The target was HipB, an HTH-type transcriptional regulator and antitoxin from Actinomycetes: MPTIKARKASDLASIVRAVREESGLSQTELAERIGLSREYVVNLETGQPTLYARRLFRIMHELGITVSLEYQDSARDDDGVTASNKRT

The starting binder was a nanobody: EVQLVESGGGLVKPGGSLRLSCAASGFFSSFFIKAWFRQAPGKEREFVSAIILSGRTEYVDSVKGRFTISRDNAKNSLYLQMNSLRAEDTAVYYCAATNIVSFEPGDFDYWGQGTLVTVSS

Predicted structure:
């Protein structure tokens, strides 16, 4: 399972974008699935982190807490359409 | 253990082309960022190009339109096609990989030994 380090709040946005793109989902398709606007997804992937998120990463840094994210290549549930077999 | 070995460097005249290869062992295909860096004599190592897990590519401005990064996950390999080469492209080229969201060389944990590219009349 791939593991990606996030050292600051904006790294989360970059990781989310990369995983969405690898899954073959547009920002519109993701927004529809989670009940949010396309603009919310766009802003999340490109915008500034919230004050809460910036402070959380600062606190974790001071405490020596590291953030590592795992993602699953394609959905675990059998939705079939997004099976992980990529031609690369 | 991941090992990276570059090849394809050499001497070429301005305007020429070279194709660099990076052969990897281990779990190379799963790194978040795979990249090429270069270091000219007496200069700092600089970012050239990267391919991110999703397949999206990034390039330093000076090589855009001339260089193309690509990968072959089945062969555990990374490539850099270099066209329209210039004297300023002369450098040792390095293959590198990281699981950190960064293009800074200090954030890359795995490096090849480098391959020399010389562009000279």
């Amino acid at each position: 399972m791939p593991t990606i380090k996030a050292r600051k709040a904006s790294d989360l946005a970059s990781i989310v974008r990369a995983v969405r793109e690898e899954s073959g989902l547009s920002q519109t398709e993701l927004a529809e699935r989670i009940g949010l606007s396309r603009e919310y997804v766009v802003n999340l992937e490109t915008g500034q982190p919230t004050l809460y998120a910036r402070r959380l990463f600062r606190i974790m840094h001071e405490l020596g807490i590291t953030v590592s994210l795992e993602y699953q290549d394609s959905a675990r549930d059998d939705d079939g359409v997004t099976a992980s077999n990529k031609r690369t | 253990e991941v090992q990276l070995v570059e090849s394809g460097g050499g001497l070429v005249k301005p305007g020429g082309s070279l194709r660099l290869s990076c052969a990897a062992s281990g779990f190379f295909s799963s790194f978040f960022i795979k990249a090429w860096f270069r270091q000219a004599p007496g200069k700092e190592r600089e970012f050239v190009s990267a391919i991110i897990l999703s397949g999206r590519t990034e390039y330093v401005d000076s090589v855009k339109g001339r260089f193309t990064i690509s990968r072959d996950n089945a062969k555990n390999s990374l490539y850099l096609q270099m066209n329209s080469l210039r004297a300023e492209d002369t450098a040792v080229y390095y293959c590198a990989a990281t699981n950190i969201v960064s293009f800074e060389p200090g954030d890359f944990d795995y490096w090849g030994q480098g391959t020399l590219v010389t562009v000279s009349s």

The site spanned a target helix, a strand near the N-terminus and adjoining loops. With each chain numbered sequentially, not by an antibody scheme, Phe32 of the binder's CDR1 lay against target Ile4, Ile15 and Ala18, while CDR2 met the helix around Glu21. In CDR3, Asn99 paired backbones with target Lys5, and Asp107 formed a salt bridge with target Arg7. All structures and binding outcomes here were computed, not measured.

## Variant 1: R56T

Arg56 in CDR2 formed a salt bridge with target Glu21 and lay against the like-charged Arg17. Predicted engagement of the target by the R56T variant waned. No reliable pose emerged, perhaps because short, neutral threonine could not replace the bridge. The starting design remained the parent, the best design so far.

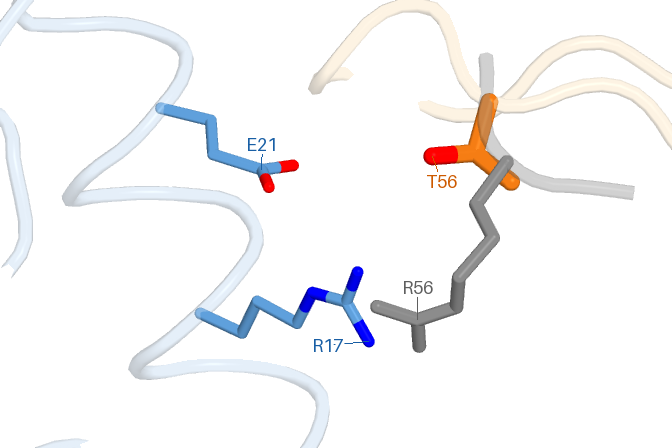
R56T beside target Arg17 and Glu21, with the old side chain gray, the new one orange and target residues blue. In every panel, a dashed line is a polar contact in that particular model; a bond that most other predictions lack is treated as absent in the text.

## Variant 2: F31Y/S54T

Phe31 in CDR1 had no steady contact, while Ser54 in CDR2 touched target Ala18 and hydrogen-bonded to Glu21. As for this pair, the binder ended up with worse predicted binding. It could not be placed confidently, leaving the cause unresolved.

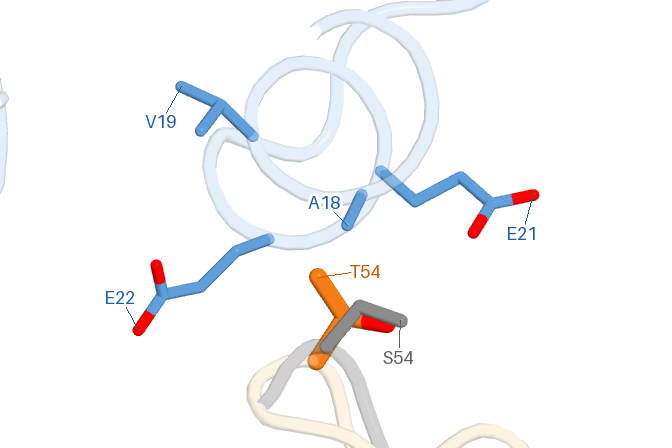
S54T laid onto the parent's pose, with target Ala18, Val19, Glu21 and Glu22.

## Variant 3: F32Y/S54H

Binder Phe32 covered target Ile4, Ile15 and Ala18, and Ser54 bonded to target Glu21. In this variant, predicted recognition was intact, and the parent was kept. Tyr32 added a hydrogen bond to the target's Ser14 backbone, and His54 bonded to target Glu22, but binder Arg56 lost its salt bridge. Gains and losses may have cancelled.

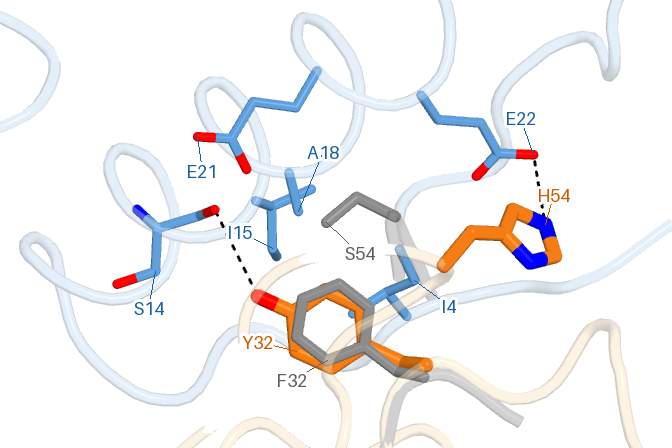
F32Y/S54H with target Ile4, Ser14, Ile15, Ala18, Glu21 and Glu22.

## Variant 4: G55V

Gly55 in CDR2 made no consistent contact. Modelled engagement by the G55V variant intensified, and it became the parent. In a shifted pose, Val55 rested against target Glu21 and Glu22, its backbone bonding to the latter. Binder Ser54 traded its bond to target Glu21 for Glu22, and Leu53 gained target Ala18 and Val19. Valine probably helped seat the loop along the helix, since even glutamates offer nonpolar stems for packing.

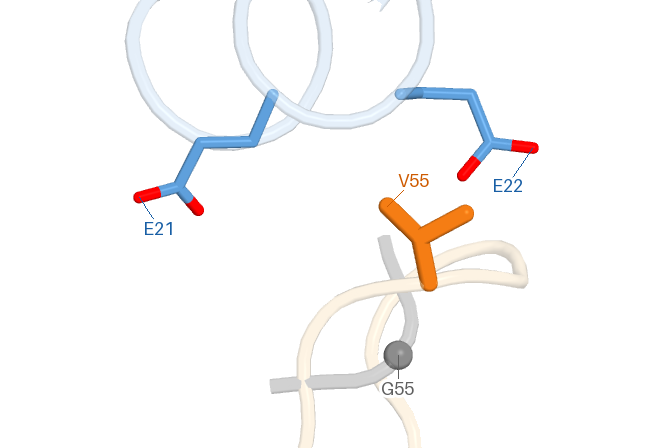
G55V with target Glu21 and Glu22.

## Variant 5: S30D/S54T

Ser30 in CDR1 leaned on target Pro2, and binder Ser54 hydrogen-bonded to target Glu22. With S30D/S54T, the binder was predicted to bind better, and both substitutions were carried forward. Thr54 kept the bonds and added packing against target Glu22; Asp30 only grazed target Pro2, which binder Leu53 now reached. Threonine's extra methyl may have helped, though neither substitution was tested alone.

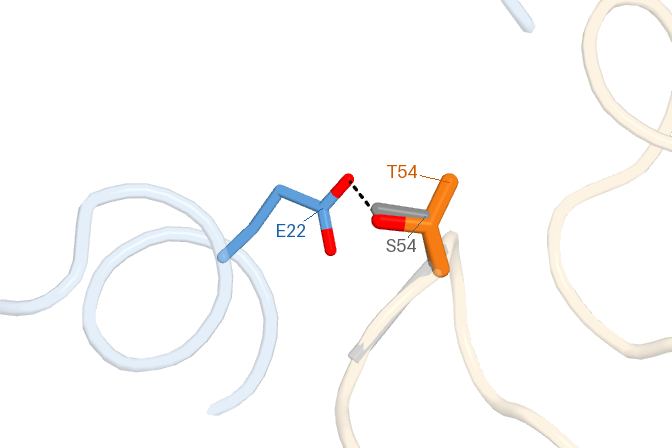
S54T with target Glu22.

## Variant 6: I33V

Ile33 in CDR1 had no stable target partner. In the I33V variant, computed recognition was poorer. Val33 had none either, and binder Ile100 gained contact with target Lys5, so the contacts did not explain the decline.

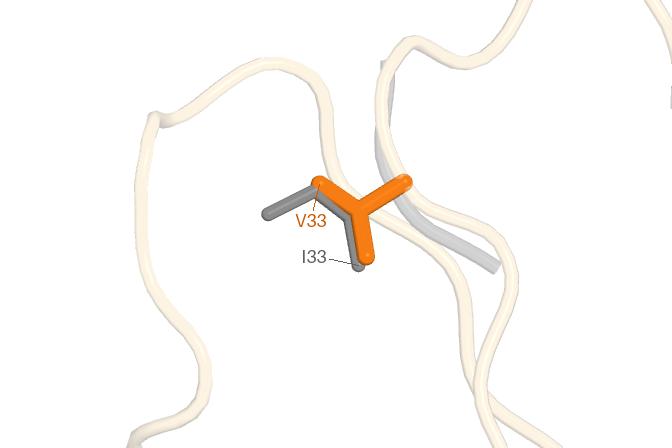
I33V, with no target residue near enough to draw.

## Variant 7: R56D/I100H

Binder Arg56 bridged to target Glu21, and Ile100 in CDR3 rested on target Arg7. Predicted engagement persisted essentially unchanged, and the parent stayed. Asp56 bridged to target Arg17 but sat near the like-charged Glu21, His100 lay against target Lys5, and binder Val55 lost its backbone bond. Reversing the charge apparently exchanged one attraction and repulsion for another.

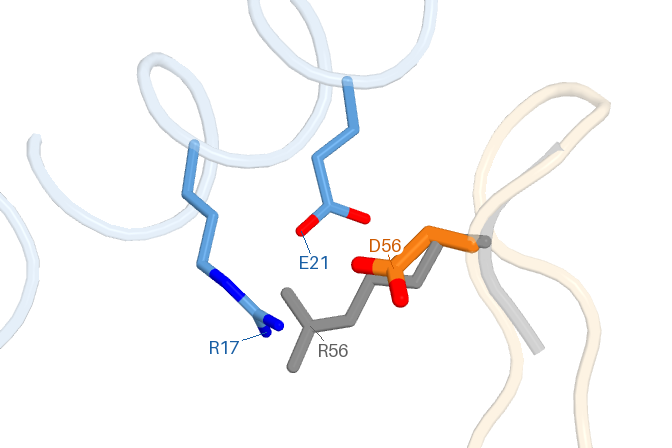
R56D with target Arg17 and Glu21.

## Variant 8: L53G/T54S

Leu53 in CDR2 touched target Pro2, Ala18, Val19, Glu22 and Tyr71, while its neighbour Thr54 held target Glu22. As for L53G/T54S, predicted binding ended up far worse. Gly53 scarcely reached the target, and binder positions 54 and 55 lost their hydrogen bonds. Uncovering a largely hydrophobic patch was a likely cost, although the two effects were not separated.

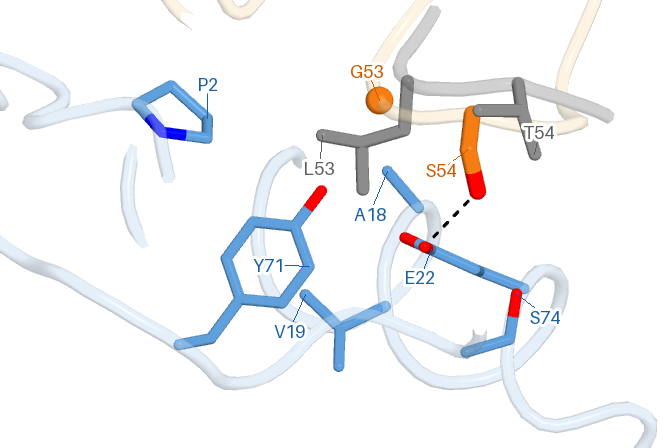
L53G/T54S with target Pro2, Ala18, Val19, Glu22, Tyr71 and Ser74.

## Variant 9: F31L

Binder Phe31 only brushed target Pro2. In the F31L variant, modelled recognition was poorer. Leu31 made no steady contact and binder Leu53 lost target Pro2, although CDR3 gained contacts with target Thr3 and Lys5. The aromatic ring may have supported the surrounding loops.

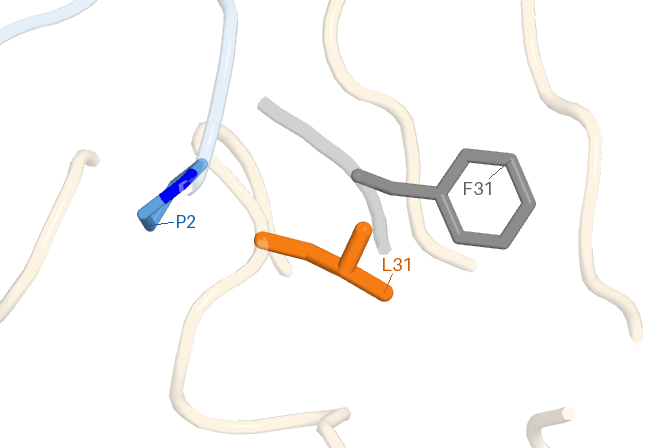
F31L with target Pro2.

## Variant 10: R56D

Binder Arg56, lying against target Arg17 and bridging to Glu21, was now replaced by aspartate alone. Predicted engagement waned sharply. Asp56 again paired with target Arg17 close to Glu21, while binder Val55 lost its backbone bond and Leu53 left target Pro2. The new bridge seemed a poor replacement, which suggested that I100H had compensated in variant 7.

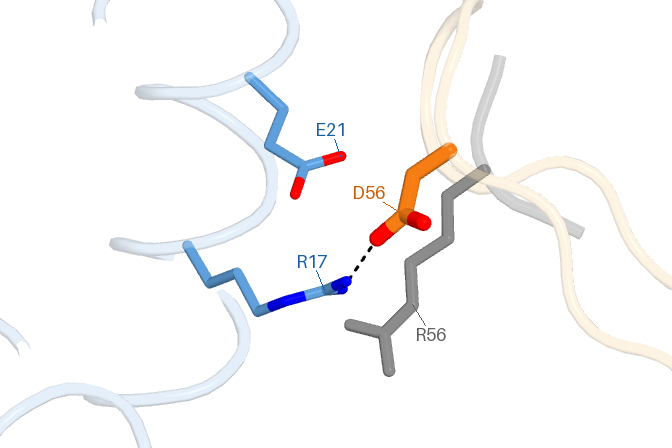
R56D alone, with target Arg17 and Glu21.

## Variant 11: V55S/I100G

Binder Val55 touched target Glu21 and bonded to Glu22, while Ile100 met target Arg7. With V55S/I100G, the binder was expected to bind far worse. No dependable pose was found, plausibly because two loops lost nonpolar packing at once.

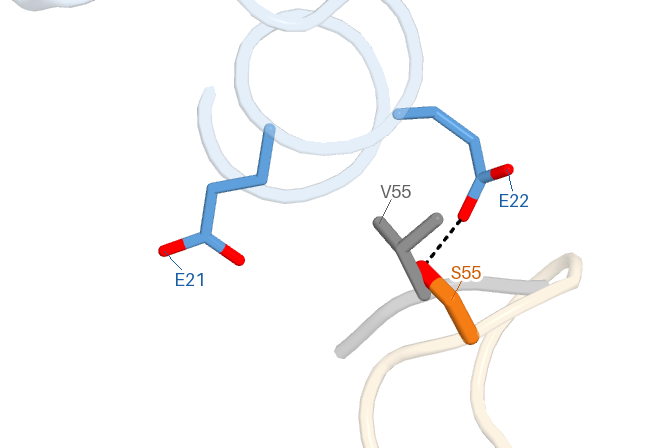
V55S with target Glu21 and Glu22.

## Variant 12: F31E

Binder Phe31 sat at the fringe, just reaching target Pro2. In the F31E variant, predicted recognition was much poorer. Glu31 found no steady partner, binder Leu53 lost target Pro2, and binder Asp30 lay near target Asp73. Charge repulsion may have compounded the loss of the ring.

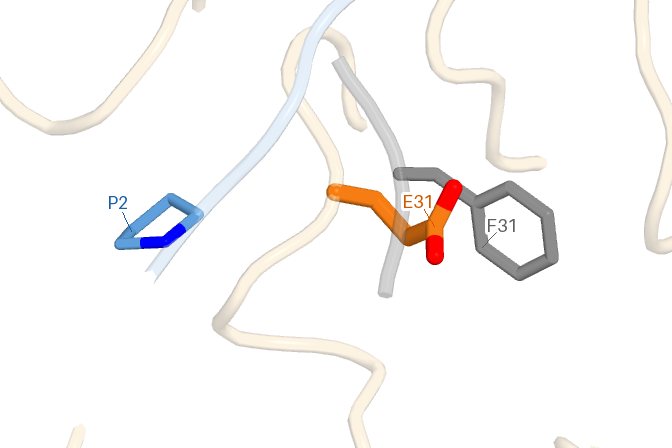
F31E with target Pro2.

## Variant 13: V55G

Binder Val55, which contacted target Glu21 and Glu22, was returned to glycine. Computed engagement fell steeply, and the binder could not be positioned with confidence. Together with variant 4, this suggested that valine's packing, or its restraint of the backbone, held CDR2 in place.

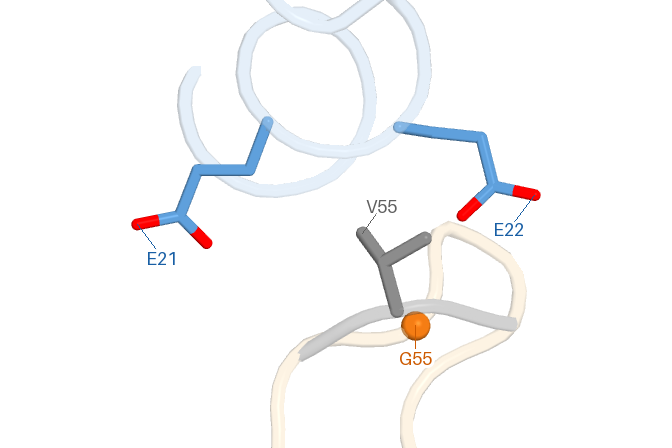
V55G laid onto the parent's pose, with target Glu21 and Glu22.

## Variant 14: T54K/V101Q

Binder Thr54 bonded to target Glu22, and Val101 in CDR3 lay against target Asp11 and Ile15. As for this pair, modelled binding ended up worse. Lys54 formed salt bridges with target Glu22 and Asp73, and Gln101 added target Ser14, but binder Leu53 lost target Pro2. The new contacts may not have repaid the cost of stripping water from polar groups.

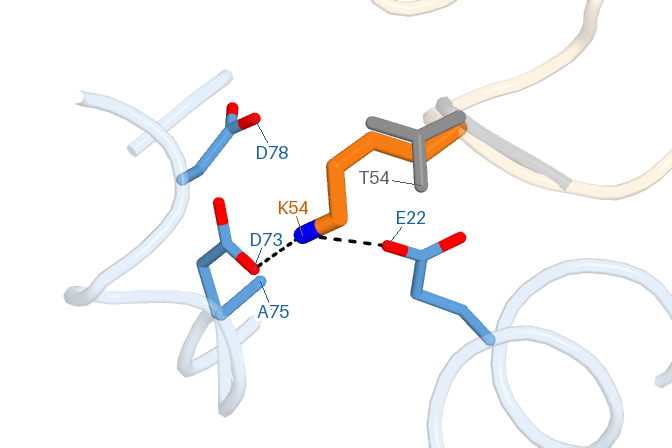
T54K with the parent laid onto the new pose, showing target Glu22, Asp73, Ala75 and Asp78.

## Variant 15: D30S/I52T

Binder Asp30 grazed target Pro2, and Ile52 in CDR2 lightly touched target Ala18 and Glu22. In this variant, predicted recognition was far poorer. The pose shifted, both new residues made only marginal contact, and binder Leu53 slipped off target Pro2. Ile52 might have braced CDR2, but the loss of Asp30 could also have mattered.

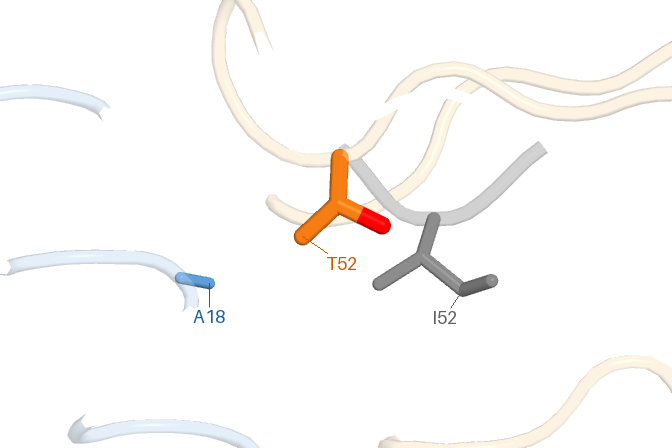
I52T with target Ala18.

## Variant 16: S29A/L53F

Ser29 in CDR1 skimmed target Met1 and Pro2, while binder Leu53 filled the patch around target Val19 and Tyr71. Predicted engagement by this variant waned. Phe53 kept leucine's partners and added target Ile4, and Ala29 still brushed target Pro2. The ring may have fitted less comfortably, but the contacts gave no clear explanation.

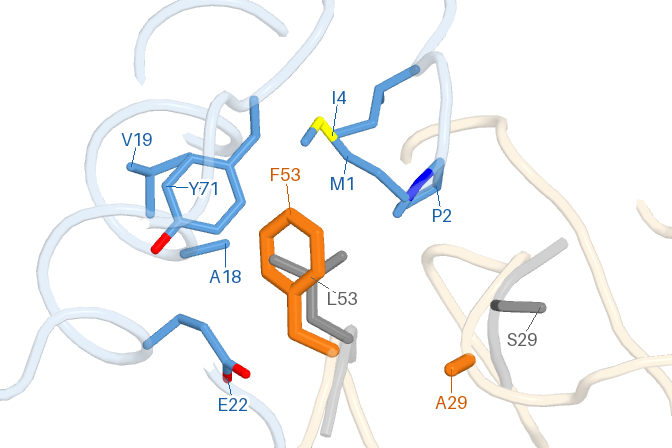
S29A/L53F with target Met1, Pro2, Ile4, Ala18, Val19, Glu22 and Tyr71.

## Variant 17: F31Y/I100L

Binder Phe31 brushed target Pro2, and Ile100 rested on target Arg7. With F31Y/I100L, the binder ended up with better predicted binding and became the parent. Tyr31 remained peripheral, while Leu100 reached both target Lys5 and Arg7. Leucine may have suited their long aliphatic stems, although tyrosine's share was unknown and contact with Lys5 had also appeared in poorer variants.

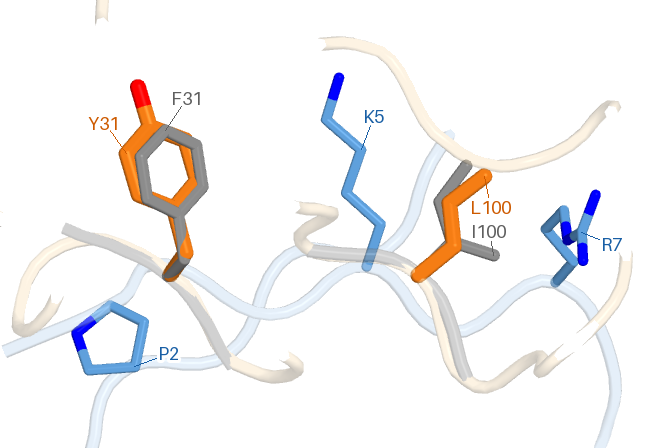
F31Y/I100L with target Pro2, Lys5 and Arg7.

## Variant 18: V101R

Binder Val101 sat against target Asp11 and Ile15. In the V101R variant, computed recognition was much poorer, and no trustworthy pose emerged. Despite the nearby aspartate, arginine was probably too long and polar for this spot.

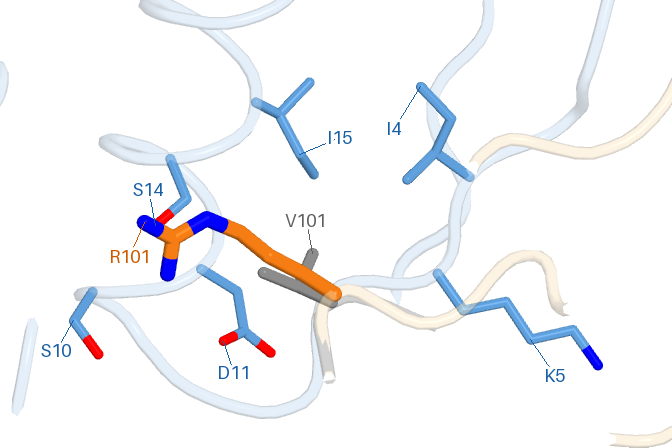
V101R laid onto the parent's pose, with target Ile4, Lys5, Ser10, Asp11, Ser14 and Ile15.

## The resulting design

The best design was variant 17, carrying S30D/F31Y/S54T/G55V/I100L: EVQLVESGGGLVKPGGSLRLSCAASGFFSDYFIKAWFRQAPGKEREFVSAIILTVRTEYVDSVKGRFTISRDNAKNSLYLQMNSLRAEDTAVYYCAATNLVSFEPGDFDYWGQGTLVTVSS

It was predicted to bind far better than the starting nanobody, with moderate confidence in the modelled interface.

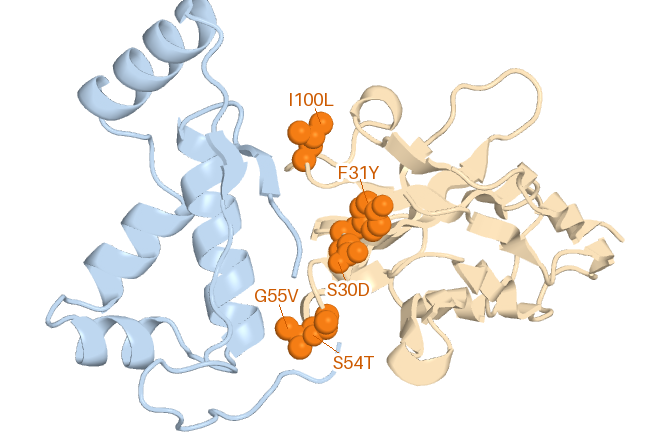
The final complex, with the target pale blue, the binder pale orange and side chains differing from the start as orange spheres.

## What the target asked of a binder

The predictions favored a hydrophobic centre: an aromatic ring at binder position 32 over target Ile4, Ile15 and Ala18, leucine at 53 against target Val19 and Tyr71, and compact valine at 101 beside target Ile15. Along the helix, they favored binder Thr54 and Val55 hydrogen-bonding to target Glu22, with Arg56 bridging to target Glu21. Of the retained substitutions, G55V had the clearest support.

Around the target's strand, the best model kept binder Asn99 paired with the backbone of target Lys5, Leu100 across target Lys5 and Arg7, and Asp107 bridged to that arginine. An aromatic residue at binder position 31 and isoleucine at 33 were preferred despite little or no direct contact.

The predictions argued against glycine at binder position 55, threonine or an uncompensated aspartate at 56, leucine or glutamate at 31, and arginine at 101. Shrinking or enlarging binder Leu53 also fared badly, though only in paired substitutions. Extra contacts and salt bridges alone did not ensure better predicted binding.